Target, a C40 family peptidase from Actinomycetota: MPTLTRKNPRSVDEAIAWARNQVNNPSKSWDNLCLSFVAHAYGWSGSGVNYAIDHYKNAPATARHDGDTTPPPGALVYWDTGKRAGHVALYLGNGMIASNDVNRQGKIDIVPMSDISKKWGAKYLGWQAPNFPAGG

Starting antibody Fv, with VH and VL each numbered sequentially: VH: EVQLVQSGAEVKKPGESLNISCKASGYSFTNSFIAWVRQLPGKGLEWMGIIYLGESDTRYSPSFQGQVTISADKSISTAYLQWRSLKASDSAVYYCARFVPGKAESILWGRGTLVTVSS VL: QSVLTQPPSVSGAPGQRVTISCAGSSSNMDDTHVVYWYQQLPGTAPKLLIYGDDFRPSGVPDRFSGSKSGTSASLAITGLQAEDEADYYCQSNVLSLDGRGVFGTGTKVTVL

Backbone model:
Amino acid sequence: MPTLTRKNPRSVDEAIAWARNQVNNPSKSWDNLCLSFVAHAYGWSGSGVNYAIDHYKNAPATARHDGDTTPPPGALVYWDTGKRAGHVALYLGNGMIASNDVNRQGKIDIVPMSDISKKWGAKYLGWQAPNFPAGG
Amino acid sequence: EVQLVQSGAEVKKPGESLNISCKASGYSFTNSFIAWVRQLPGKGLEWMGIIYLGESDTRYSPSFQGQVTISADKSISTAYLQWRSLKASDSAVYYCARFVPGKAESILWGRGTLVTVSS
Amino acid sequence: QSVLTQPPSVSGAPGQRVTISCAGSSSNMDDTHVVYWYQQLPGTAPKLLIYGDDFRPSGVPDRFSGSKSGTSASLAITGLQAEDEADYYCQSNVLSLDGRGVFGTGTKVTVL
């Protein structure tokens, strides 16, 4: 994992554990809230950015890992879905992600990372470390 | 059942405008993409552009940017492909295709609109 | 300009296996892209045959299979039948969400 410039309230292991718990014990509906979900996993109340795709594209080029399909656990992984917002999920390791709205609307499920591209027609963009510039 | 009904064949002259349509029936229009695809006589498929109907966001192939306009009227579940000034080289079959986000297997093609541009 | 290259034609006798290649570059066919295949019978609109590199929609026989490796994809048809005589197109990213308009050049399959 690249060194973070701003400390998240939760560690990678804590964020992953929190996200796994949301599968059966969701704290709220996560419908259309992919960026908010990953921000909450790291202990923020919000991401400070409206759209997942902007969160990726506005990051410095040195922070983005464009096209790299081998992220470390805890990384944020991003897609262009053709919609304004795009999509982001939490990478859990071993090719798996925790993501909203994949199998069940408004819910969190653990699925293969490849499912977003293959079943949504989405273009994988890359990954970055969990940096939330205006998270609260 | 979901269907895409395209407007009928057109015979036009160079310089004329044209607006062809793709009407969705039997299902919700707004949570989908409509793409336009050109097929020149005896040639392959060429992607022209796409509209996301929920937000009316459009994207164009670089080859078609500025050459056509893609739009939609949500109230009648219809997407449009429009030329201001046709050329003879625009003679082709034009397909619309629908794709529902998250359901790639849902891709559905219209039957095509034959456009003939000649003097 | 940026297209996926397919052989213009392939042929086989009934019952044989044929394969159709779809070659691209890192800009339109790398690990960030997924491939779709369409069958176009003469005089008809295209029909989805394979999505997400290797998934078949309901109703598509299992003798059709897709694969992707590096900057190339392949469609295999086993147990070739007369009804398989059609044009076949690959596409990188369904509906070309990145705005590149990338279909393959098309392959005519002839059943001998």

All structures and outcomes here were computed, and none was checked by experiment.

## Design 1

VL H33Q replaced a CDR-L1 histidine that packed against target K123. The edit was predicted to be beneficial, and this design became the current lead. The glutamine only grazed that lysine, while VH E55 gained packing and a backbone hydrogen bond at target R84. The benefit may have come indirectly, from how the Fv settled.

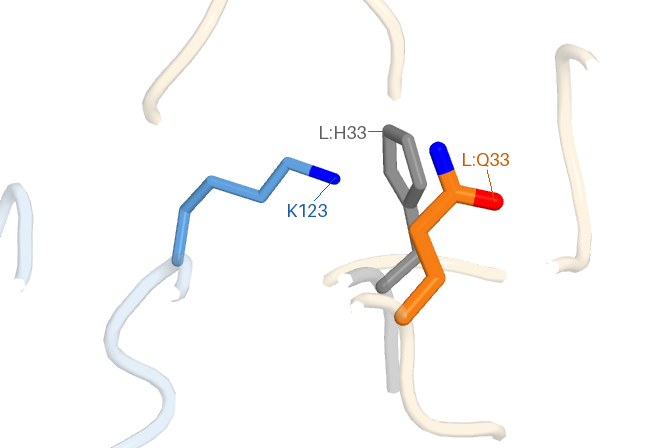
VL H33Q beside target K123, with the old side chain gray, the new one orange and target residues blue. In every panel, a dashed line is a polar contact in that particular model; the text counts only contacts that most of the models share.

## Design 2

VL V34I, Y36H, Y51L and G52A changed a valine resting on target S117 and K118 and three residues that brushed target G121 or K118. The calculation strongly disfavored the set. No reliable pose emerged, so contacts could not explain why.

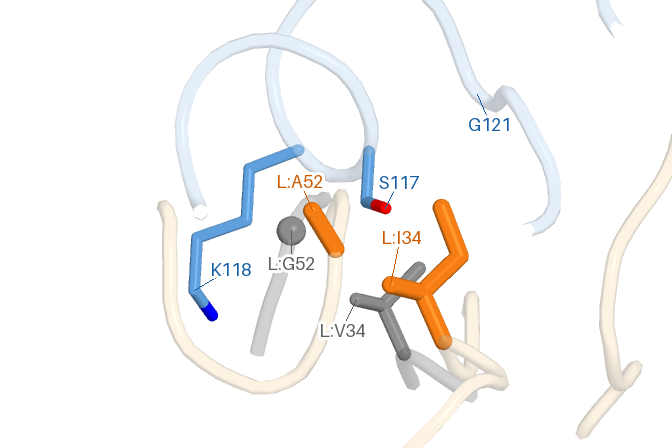
VL V34I and G52A near target S117, K118 and G121.

## Design 3

VH G102R altered a CDR-H3 glycine grazing target K119 and W120. With it came VL Y51L, G52N and F55G, all at target K118, where the phenylalanine packed and also reached K119. Predicted affinity was lower. The arginine engaged target D101 and W120, and VL N52 met K118, but VL L51 and G55 made no steady contact. Losing both aromatic rings may have outweighed the gains.

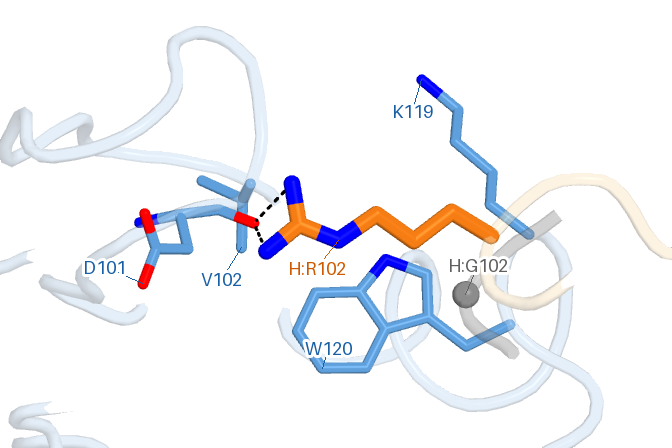
VH G102R with target D101, V102, K119 and W120.

## Design 4

VH P101Q replaced a proline packed on target K83. In CDR-L3, VL L95V and L97S replaced leucines, the first without steady contact and the second skimming target D80 and G82. The design outperformed in silico and became the current lead. The glutamine kept the proline's contact, the serine had no stable partner, and the valine packed on target T81. The shorter branched side chain may have fitted that loop better, though its contribution was not isolated.

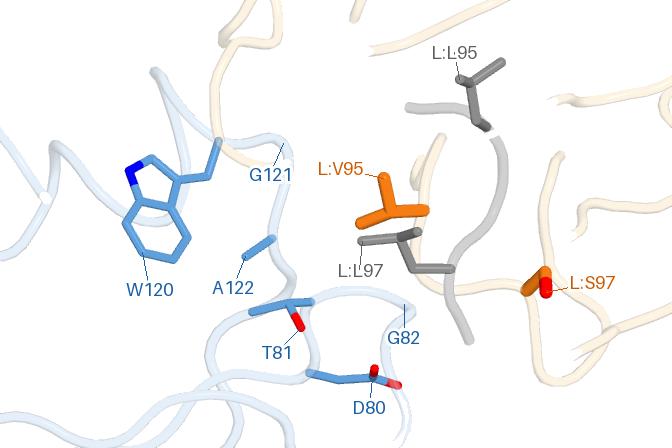
VL L95V and L97S near target D80, T81 and G82, with the old binder laid onto the new pose.

## Design 5

VH G102L, VL Y51V and VL N93G changed residues in light contact with target K119 and W120, K118 and K119, and K123, respectively. Together they were predicted to be very harmful. The leucine packed on target W120, but the pose shifted and VL T32 lost its hold on target G67 and Y124, a likely part of the cost.

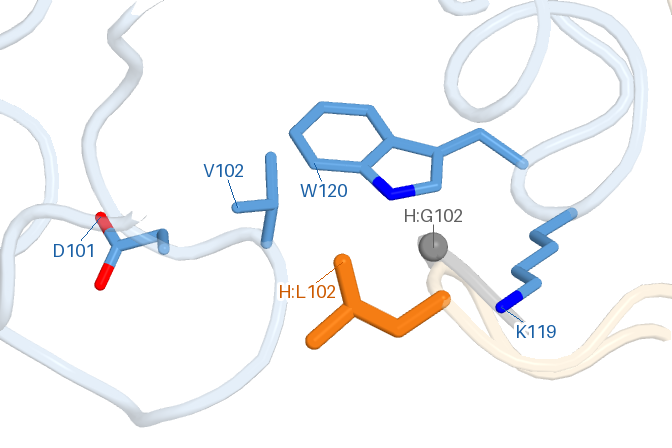
VH G102L beside target K119 and W120.

## Design 6

VH Y52L removed a ring packed on target K83, while VH G102A and VL G52W filled in glycines near the target's K118–W120 stretch. Predicted affinity fell sharply, and no dependable pose was found. Crowding by the tryptophan was one possible cause.

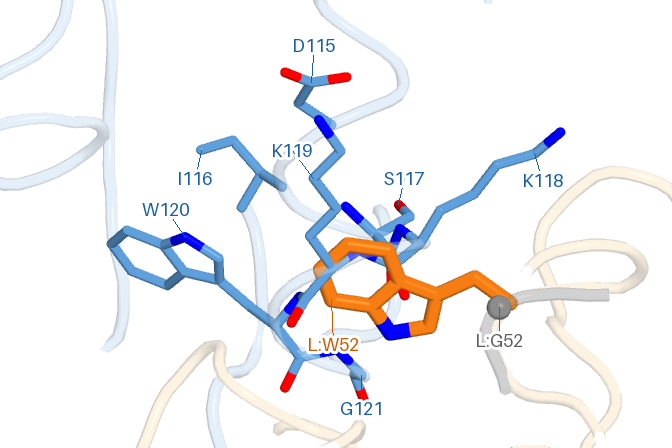
VL G52W near target S117, K118 and K119, with the variant laid onto the earlier design's pose.

## Design 7

VH G102P replaced the glycine near target W120, and VH A104Y an alanine bonded backbone to backbone with target K119. VL V34S and F55E replaced residues packed on target S117 and K118, and on K118 and K119, respectively. The calculation favored this design, and all four edits passed into the current lead.

The proline packed on target W120, the tyrosine kept the backbone bond, the serine made only light contact, and the glutamate formed a salt bridge with target K118. VH Q101 left target K83 to hydrogen-bond with the backbone of T81 and W120. A stiffer CDR-H3 and better charge pairing plausibly both helped.

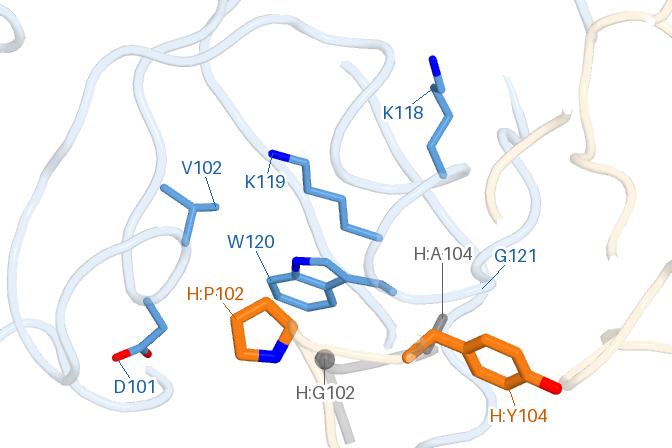
VH A104Y and G102P near target K119, W120 and G121.

## Design 8

VL V95Q replaced the valine lying against target T81 and G82. It was predicted to be deleterious. The glutamine kept both contacts and added target G121, so lost contact was not the explanation. A flexible polar side chain probably suited this spot less well.

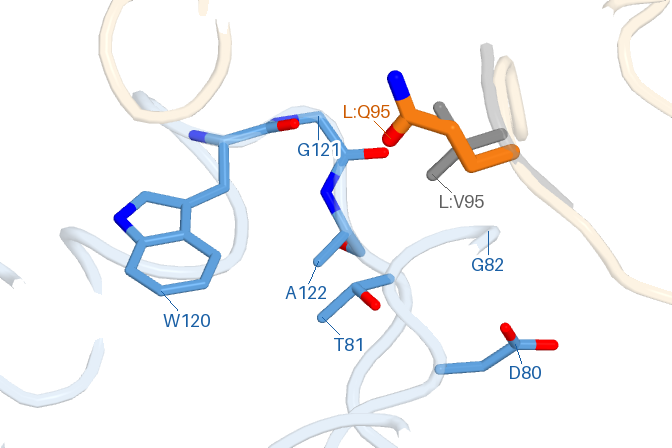
VL V95Q among target T81, G82 and G121.

## Design 9

VH R59I removed a salt bridge to target D80. VH P102D, VH Y104L and VL S34F changed residues at target W120, K119 and S117–K118, respectively. The design underperformed badly in silico. The phenylalanine packed more closely than the serine had, but VH Q101 lost both backbone bonds and VH E55 lost its bond to target R84. Those losses and the missing salt bridge likely dominated.

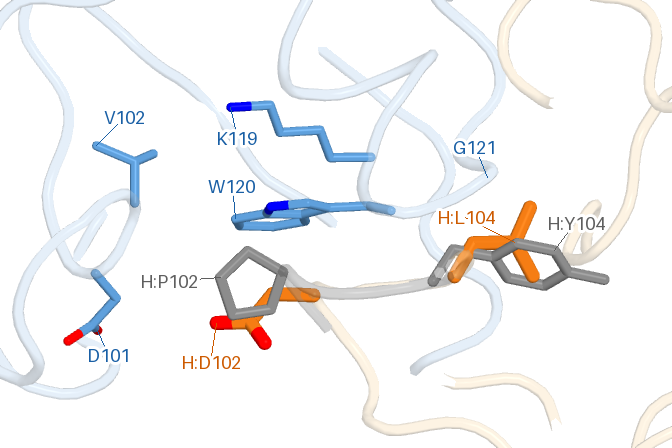
VH P102D and Y104L near target D101, K119 and W120.

## Design 10

VH D57F replaced a CDR-H2 aspartate hydrogen-bonded to the backbone of target R84. The edit was predicted to be neutral and was not kept. The ring lay along target G82, K83 and R84, apparently trading the bond for packing of similar value.

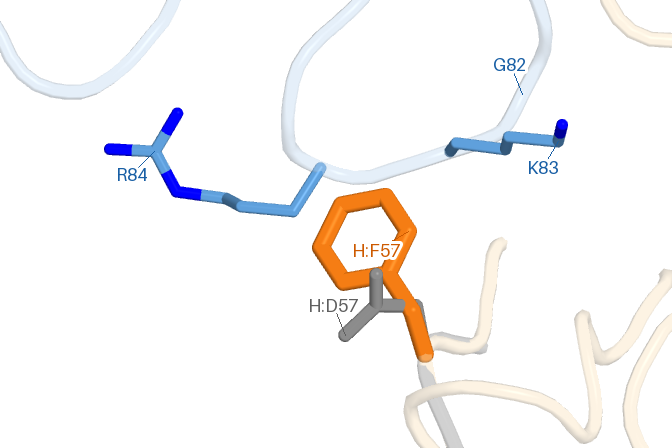
VH D57F along target G82, K83 and R84.

## Design 11

VL Y36L replaced a tyrosine that by now hydrogen-bonded to the backbone of target S117 and K118. Predicted affinity was lower. The leucine made no steady contact, and both the VL E55 salt bridge and the VH K103 backbone bond to target K119 disappeared. The tyrosine's reach and hydroxyl seemed to anchor the Fv on this helix.

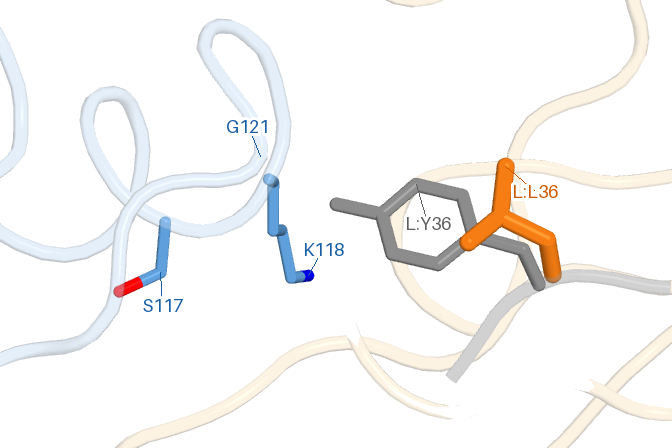
VL Y36L near target S117, K118 and G121.

## Design 12

VH V100N changed a residue with no steady target contact, VH Y104A the tyrosine bonded to target K119, and VL V95L the valine on target T81 and G82. The combination was disfavored by the calculation. The alanine kept the backbone bond, and the leucine exchanged packing for a backbone bond to target G82. The VH R59 salt bridge and the VH D57 bond to target R84 were lost, suggesting a disturbed fit along that loop.

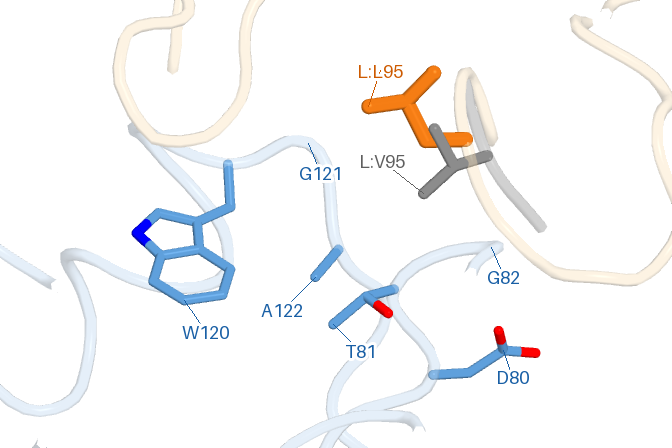
VL V95L near target D80, T81 and G82.

## Design 13

VL V95D put a charge in place of the valine on target T81 and G82. This was predicted to be harmful. The aspartate packed on target K123 instead, and VL S97 lost the hydrogen bonds it made to target D80 in the current lead. Repulsion from that acidic residue may have displaced CDR-L3.

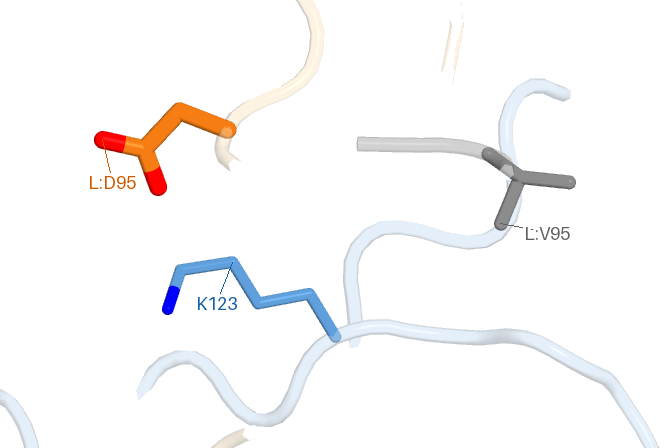
VL V95D and target K123, with the old binder laid onto the new pose.

## Design 14

VH R59K and VL D54G changed the salt-bridge partners of target D80 and K118. VH P102A replaced the proline on target W120, and VL Y51M a framework tyrosine grazing target K118 and K119. Predicted affinity was much lower. The alanine only brushed target D101 and V102, the other three made no steady contact, and both CDR-H3 backbone bonds to target K119 vanished. Keeping a positive charge at VH 59 did not preserve the bridge in this setting.

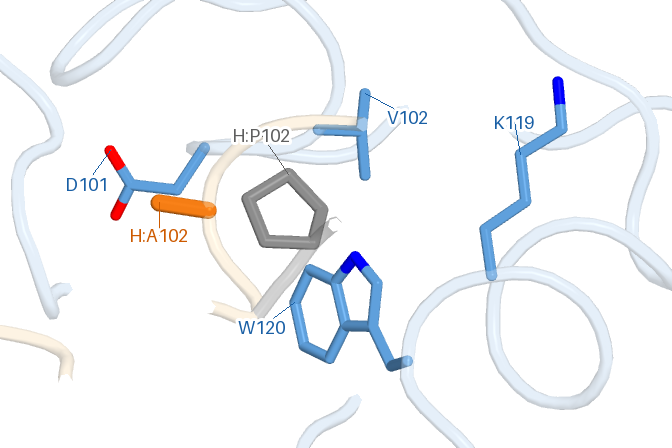
VH P102A near target D101, V102 and W120.

## Design 15

VL S34H enlarged the serine that skimmed target S117 and K118. It underperformed in silico. The histidine packed on both and hydrogen-bonded to target S117, so the contacts alone did not account for the result.

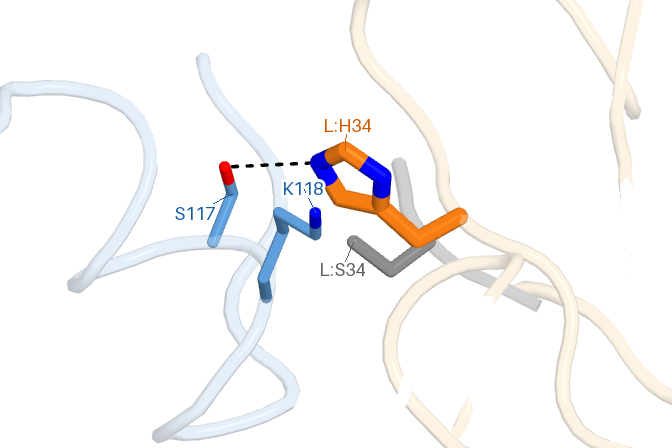
VL S34H beside target S117 and K118.

## Design 16

VH Q101A and VL S97L removed hydrogen-bonding side chains at target T81 and W120, and at D80, respectively. VH Y104A and VL V95L again changed the residues at target K119 and T81–G82. The set was predicted to be strongly deleterious. VL L97 packed broadly, including on target D80 and K123, but VH A101 only grazed target K83. Nonpolar contact apparently could not replace the lost bonds.

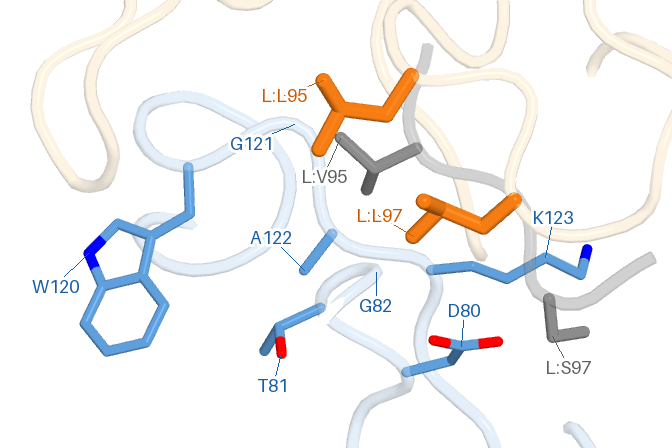
VL S97L and V95L near target D80, T81, G121 and K123.

## Design 17

VH F33N replaced a ring on target G82 and K83, VH Q101F the glutamine bonded to target T81 and W120, and VH P102Q the proline on W120. The calculation disfavored the design. The new phenylalanine packed without those bonds, the asparagine made little contact, and the new glutamine bonded to the backbone of target D101. CDR-H2 gained a salt bridge to target K83 but lost its links to D80 and R84, probably a poor exchange.

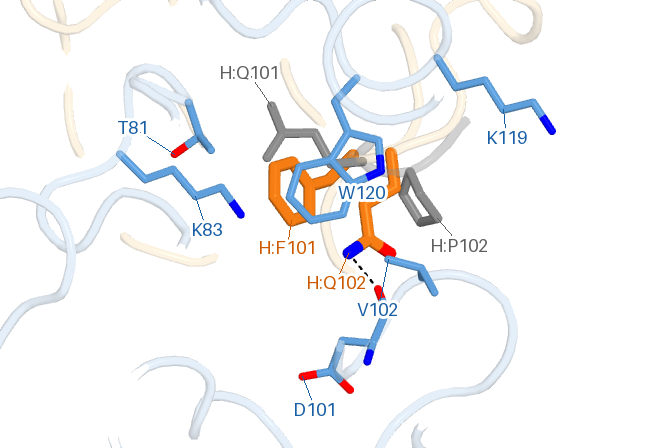
VH Q101F and P102Q near target T81, K83, D101 and W120.

## What the predictions favor

Design 7 was the best overall, with a confidently modelled interface and far higher predicted affinity than the starting Fv.

Its sequence: VH: EVQLVQSGAEVKKPGESLNISCKASGYSFTNSFIAWVRQLPGKGLEWMGIIYLGESDTRYSPSFQGQVTISADKSISTAYLQWRSLKASDSAVYYCARFVQPKYESILWGRGTLVTVSS VL: QSVLTQPPSVSGAPGQRVTISCAGSSSNMDDTQSVYWYQQLPGTAPKLLIYGDDERPSGVPDRFSGSKSGTSASLAITGLQAEDEADYYCQSNVVSSDGRGVFGTGTKVTVL

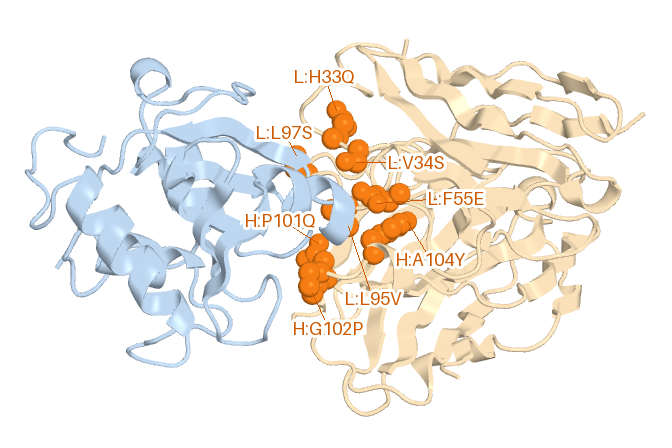
The whole final complex, with the target pale blue, the binder pale orange and side chains that differ from the start as orange spheres.

On the target's S117–W120 helix, the predictions favored acidic VL D54 and E55 around K118, with VL Y36 bonding to the backbone. VH P102 packed on the tryptophan, while VH K103 and Y104 held target K119 through main-chain bonds that depended little on the side chain at VH 104.

Along the target's D80–R84 loop, they favored VH R59 and a small polar VL S97 at the aspartate, aromatic VH F33 and Y52 against K83, and a compact nonpolar VL V95. VH Q101 linked loop and helix by hydrogen bonds, and VL T32 held target Y124 at the edge. VH 57 accepted either aspartate or phenylalanine.

Single edits argued against glutamine or aspartate at VL 95, leucine at VL 36 and histidine at VL 34. Replacing VL Y51, VL G52 or VH R59 was always disfavored, though only tried alongside other edits. Overall, the predictions favored preserving the backbone bonds and salt bridges over adding bulk for extra contact.